User: The target is a STAS domain-containing protein from Nocardia: MQGPRRKGLDGMGQQWSGFEIATEARDTAVVVTAAGEVDMVTAVRLREALDAAQRTSGIPTVLDLSRIDFFDSSGLEVLVDLHHRARLRVVASAAVRRPLGVTGLDRVLDVYDDLAAALAG

The starting binder is a nanobody: QVQLVESGGGLVQAGGSLRLSCAASGYTESIFLMGWFRQAPGKEREGVAAMIIRNGLTLYADSVKGRFTISRDKGKNTVYLQMDSLKPEDTATYYCAATESVGGLLEFAHWGQGTQVTVSS

Where do they meet?

Advisor: The nanobody covers the target's helical stretches from Ser73 to His84 and Pro99 to Val108, plus nearby loop residues such as Phe70 and Arg87. Numbering runs sequentially along each chain, without an antibody scheme. All structures and binding outcomes here are computed rather than measured.

User: In the first round, does p.Leu59Trp improve, impair or maintain binding?

Advisor: It likely impairs it. In CDR2, the binder's Leu59 rests against target His83, Val108 and Leu109. Tryptophan keeps Val108 but trades the others for Val80, Thr103 and Leu105, and the salt bridge from binder Asp62 to target Arg87 disappears. The larger ring may disturb the fit. The starting design remains the current lead.

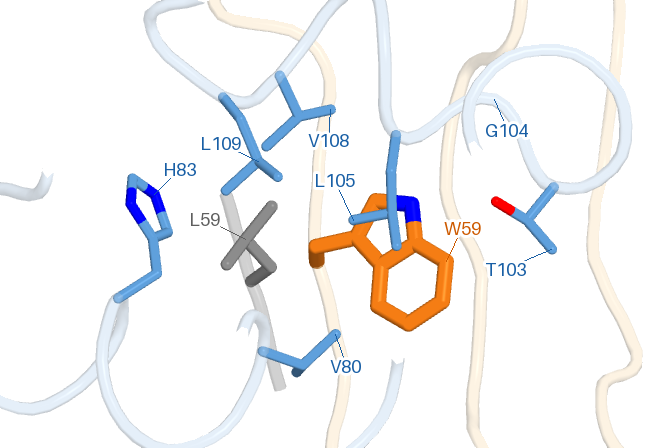
The p.Leu59Trp substitution near target Val80, His83, Leu105 and Val108, with the old side chain gray, the new one orange and target residues blue. Each close-up shows one of several predicted models, with close polar atoms joined by dashes; the description keeps to bonds found in a majority of the models.

User: Is p.Phe32Tyr likely to gain or lose affinity?

Advisor: It is likely to lose a great deal. This CDR1 phenylalanine lies against target Ser73 and Leu76, whereas the tyrosine variant cannot be placed reliably. Perhaps the added hydroxyl lacks room or a partner.

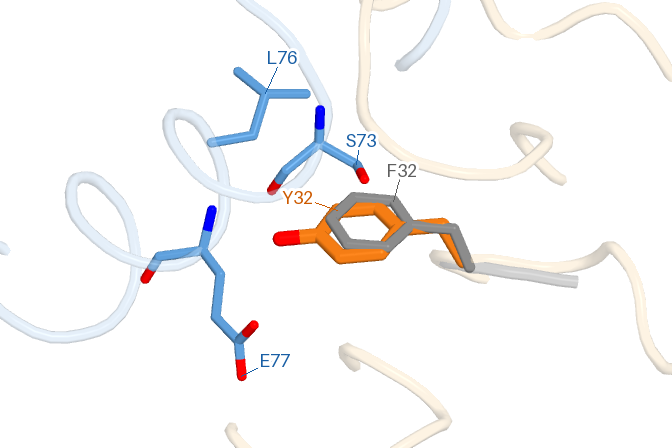
The p.Phe32Tyr variant laid onto the earlier pose, beside target Ser73, Leu76 and Glu77.

User: Is p.Thr99Ser tighter or looser than the current lead?

Advisor: Far looser, by prediction. The binder's Thr99, in CDR3, hydrogen-bonds to the backbone of target Val102 and touches Thr103. With serine, no dependable binding arrangement emerges. Serine retains the hydroxyl, so threonine's methyl group probably matters for packing or loop shape.

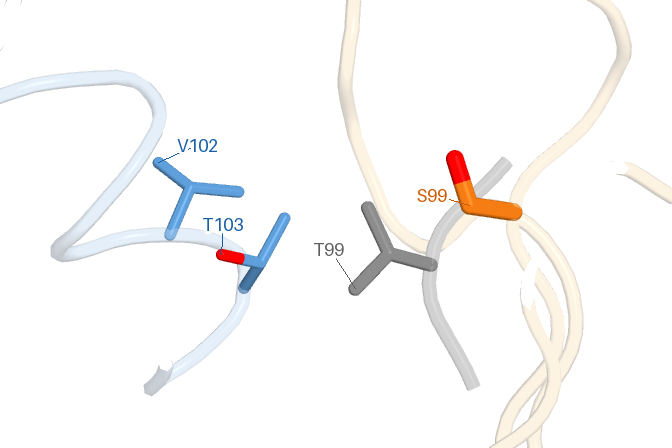
The p.Thr99Ser substitution beside target Val102 and Thr103.

User: Do p.Thr58Asp and p.Gly104Arg together make a better, worse or equivalent binder?

Advisor: A worse one, as modelled. In CDR2, Asp58 still hydrogen-bonds to target His84, as the threonine's backbone does. In CDR3, Arg104 forms salt bridges with target Glu37 and Asp39 and touches Phe70, but the glycine's backbone hydrogen bonds to target Ser73 are gone. Binder Ser101 also lets go of Ser73. The new charge pairs may not repay that close approach, though neither substitution can be blamed alone.

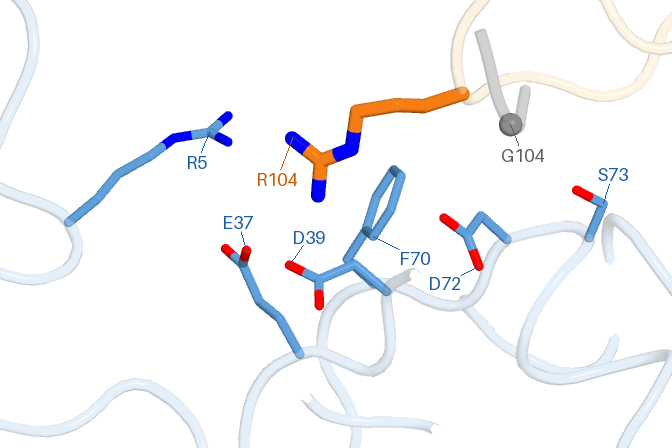
The p.Gly104Arg substitution with target Glu37, Asp39, Phe70 and Ser73.

User: If the binder carries p.Thr99Arg, does binding get stronger?

Advisor: No, it is expected to weaken sharply. No trustworthy complex replaces the threonine's fit against target Val102 and Thr103. With both a smaller and a larger residue faring badly, this spot seems to favor threonine's compact, branched shape.

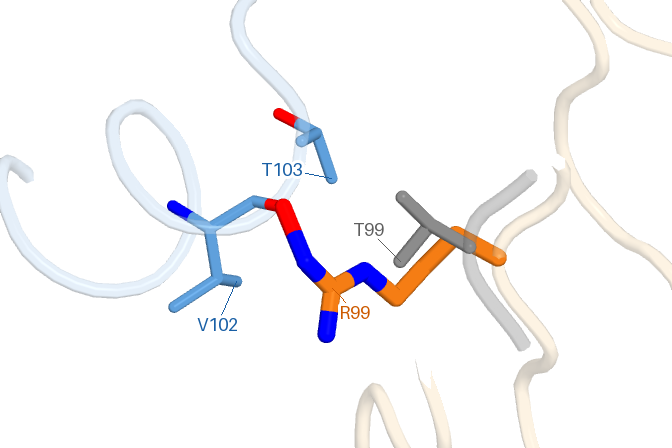
The p.Thr99Arg substitution beside target Val102 and Thr103.

User: What is the estimate for p.Leu33Tyr with p.Arg54Met?

Advisor: The pair likely impairs binding. In CDR1, Tyr33 keeps the leucine's contact with target Leu105, and also touches Thr103 and hydrogen-bonds to its backbone. In CDR2, neutral Met54 gives up the arginine's salt bridge to target Glu77 and finds no lasting partner. That loss is a plausible cause, but the two effects cannot be separated.

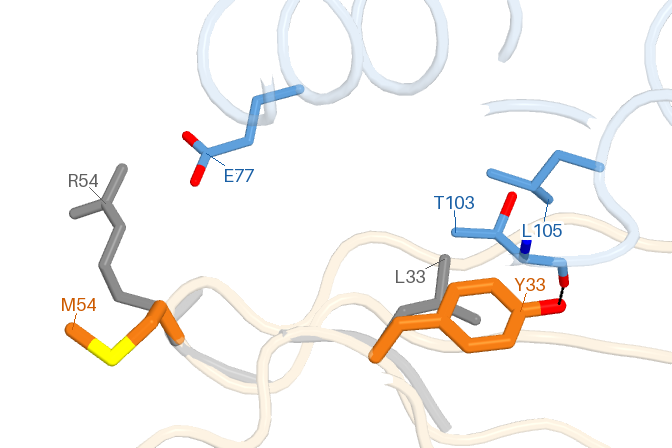
The p.Leu33Tyr and p.Arg54Met substitutions with target Glu77, Thr103 and Leu105.

User: Does p.Leu59Gly gain or lose affinity?

Advisor: It likely loses heavily. Glycine removes the side chain that meets target His83, Val108 and Leu109, and the variant's placement becomes uncertain. Taken with tryptophan, this suggests the patch suits a medium-sized hydrophobic residue. The starting design still leads.

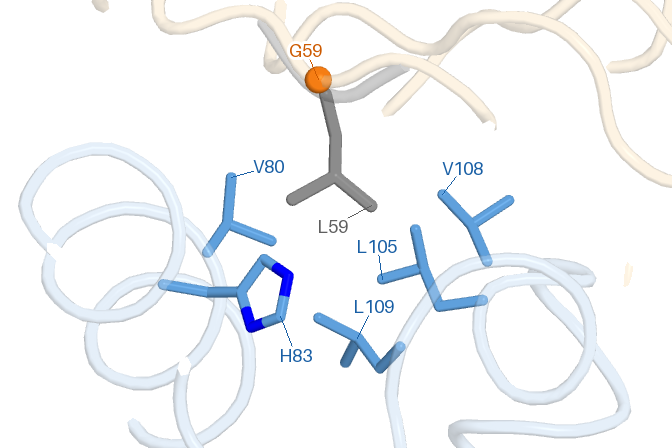
The p.Leu59Gly variant laid onto the earlier pose, near target His83, Val108 and Leu109.

User: With p.Leu57Ser and p.Leu106Ile, is the binder tighter or looser?

Advisor: Tighter, the prediction says. In CDR2, Leu57 only leans on target Asp81, while serine hydrogen-bonds to it, as binder Asn55 now does too. A hydroxyl plausibly suits a carboxylate better than a hydrocarbon does. In CDR3, Ile106 keeps target Ser73, Leu76 and Pro99 and exchanges Thr103 for Val102. Either substitution could be responsible, and both enter the current lead.

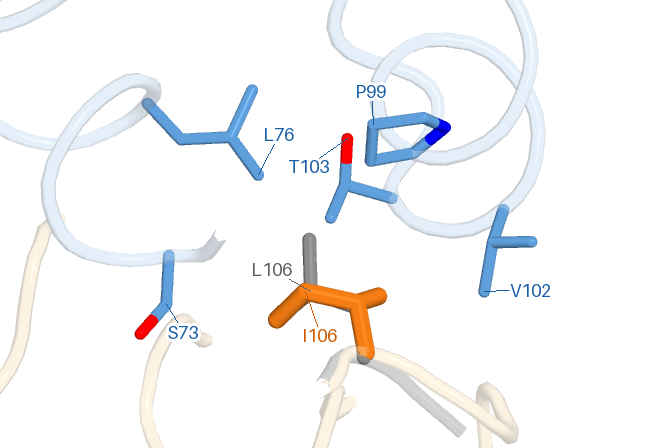
The p.Leu106Ile substitution among target Ser73, Leu76, Pro99, Val102 and Thr103.

User: How does p.Leu105Tyr rate: better, worse or equivalent?

Advisor: About equivalent in predicted binding. At this CDR3 position, leucine and tyrosine both lie against target Phe70, so the ring seems to add little. Leucine stays.

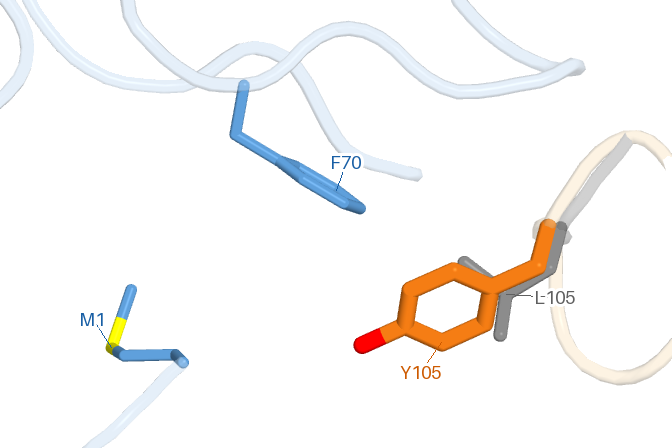
The p.Leu105Tyr substitution near target Met1 and Phe70.

User: Would p.Leu33Asp strengthen binding?

Advisor: No, a steep drop is predicted. The binder's Leu33 touches target Leu105, while the aspartate variant has no convincing placement. Burying a charge against that hydrophobic side chain is probably costly.

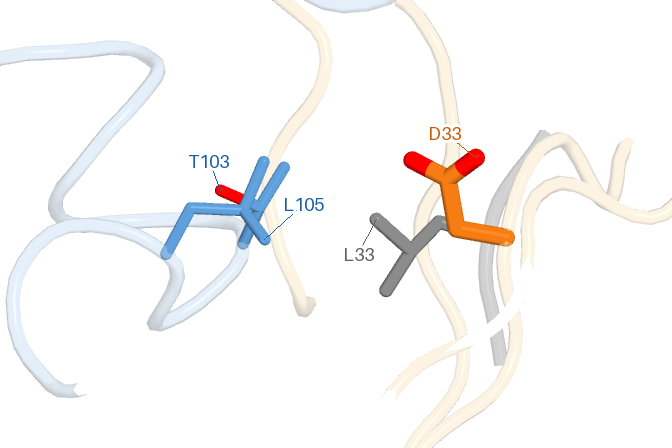
The p.Leu33Asp variant laid onto the earlier pose, beside target Thr103 and Leu105.

User: What does p.Glu100Thr do to binding?

Advisor: It likely improves it. Neither residue at this CDR3 position holds a steady contact with the target. Elsewhere, binder Leu59 loses touch with target Val80, and binder Ser101 loses its hydrogen bond to target Ser73. The contacts do not explain the gain. Thr100 joins the current lead.

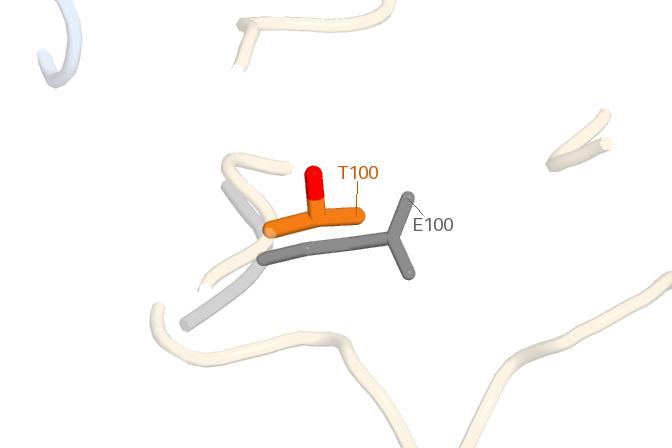
The p.Glu100Thr substitution, with no target residue close enough to be drawn.

User: Should p.Ala50Phe gain affinity or lose it?

Advisor: It is likely to gain. In CDR2, Ala50 only grazes target Leu105, whereas phenylalanine settles against target Gly104, Leu105 and Val108. The ring appears to fill a nonpolar gap, and the gain comes despite binder Lys65 sitting near the likewise positive target Arg87. Phe50 is carried forward.

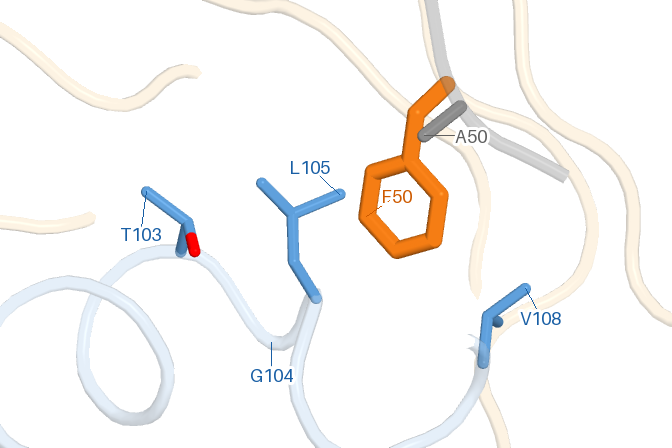
The p.Ala50Phe substitution beside target Thr103, Gly104, Leu105 and Val108.

User: Against this current lead, is p.Leu105Tyr tighter or looser?

Advisor: Neither; predicted affinity roughly matches. The tyrosine now leaves target Phe70 to touch and hydrogen-bond with Arg98, while the backbone bond from binder Thr58 to target His84 is lost. These changes may offset each other. Leucine stays again.

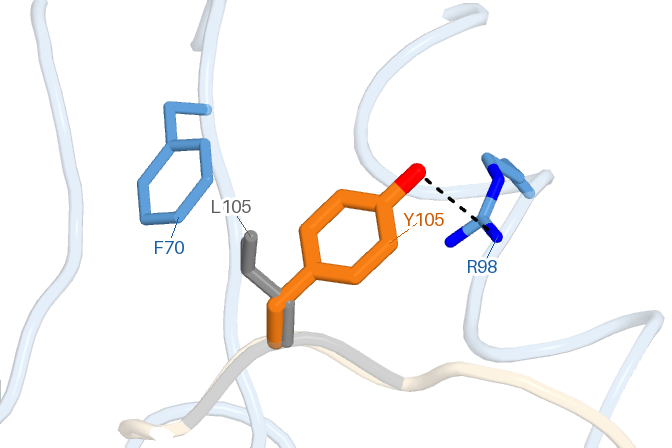
The p.Leu105Tyr substitution with target Phe70 and Arg98.

User: Are p.Arg54Ser and p.Ser57Gly together better, worse or equivalent?

Advisor: Worse, as computed. The binder's salt bridge from position 54 to target Glu77 becomes a neutral hydrogen bond. Gly57 loses the serine's hydrogen bond to target Asp81 and merely brushes it and Val80. Binder Thr58 also loses its bond to target His84. A looser hold on the acidic residues may be the reason, though each substitution's share is unknown. Neither is kept.

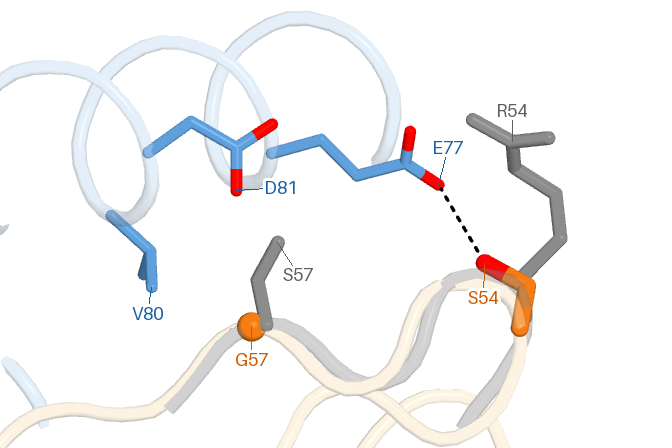
The p.Arg54Ser and p.Ser57Gly substitutions beside target Glu77, Val80 and Asp81.

User: If the binder carries p.Phe50Asn, does binding get stronger?

Advisor: No, it is predicted to weaken. Asparagine still touches target Leu105 but loses Gly104 and Val108. New contacts from binder Leu33 to target Thr103 and binder Asn55 to target Glu77 do not make up the difference. Like alanine, asparagine seems too small to cover this patch, and it is polar besides. Phe50 stays.

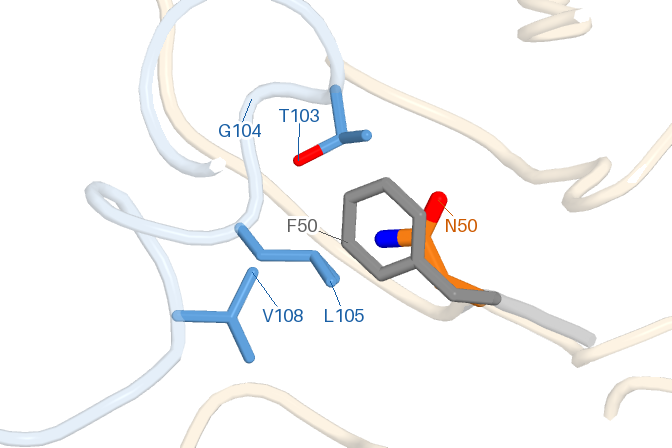
The p.Phe50Asn substitution beside target Thr103, Gly104, Leu105 and Val108.

User: Which design comes out best overall?

Advisor: The one carrying p.Ala50Phe, p.Leu57Ser, p.Glu100Thr and p.Leu106Ile. It is predicted to bind far better than the starting design, with a confidently modelled interface.

Its sequence is: QVQLVESGGGLVQAGGSLRLSCAASGYTESIFLMGWFRQAPGKEREGVAFMIIRNGSTLYADSVKGRFTISRDKGKNTVYLQMDSLKPEDTATYYCAATTSVGGLIEFAHWGQGTQVTVSS

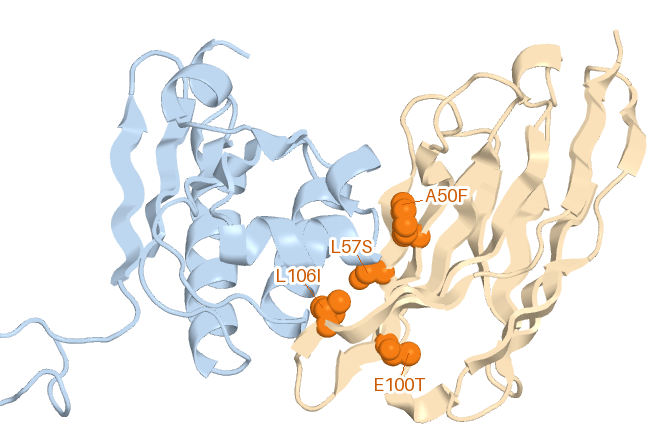
The whole final complex, with the target pale blue, the binder pale orange and side chains that differ from the start as orange spheres.

User: So what does this target want from a binder?

Advisor: The predictions favor well-fitted hydrophobic side chains over the target's Leu105 and Val108 patch: an aromatic ring at binder position 50 and leucines at 33 and 59. They also favor binder Phe32 against target Ser73 and Leu76, and binder Thr99 against target Thr103. Threonine is preferred to glutamate at binder position 100, for reasons the contacts leave open, while binder position 105 accepts leucine or tyrosine.

Evidence from paired substitutions is less certain. It points to a positive charge at binder position 54 for target Glu77, a small hydrogen-bond donor at 57 for target Asp81, glycine at 104 close to target Ser73, and a branched hydrophobic residue at 106 near target Leu76 and Pro99.

On the binder, the predictions argue against tyrosine at 32, aspartate at 33, small or polar residues at 50, glycine or tryptophan at 59, and serine or arginine at 99.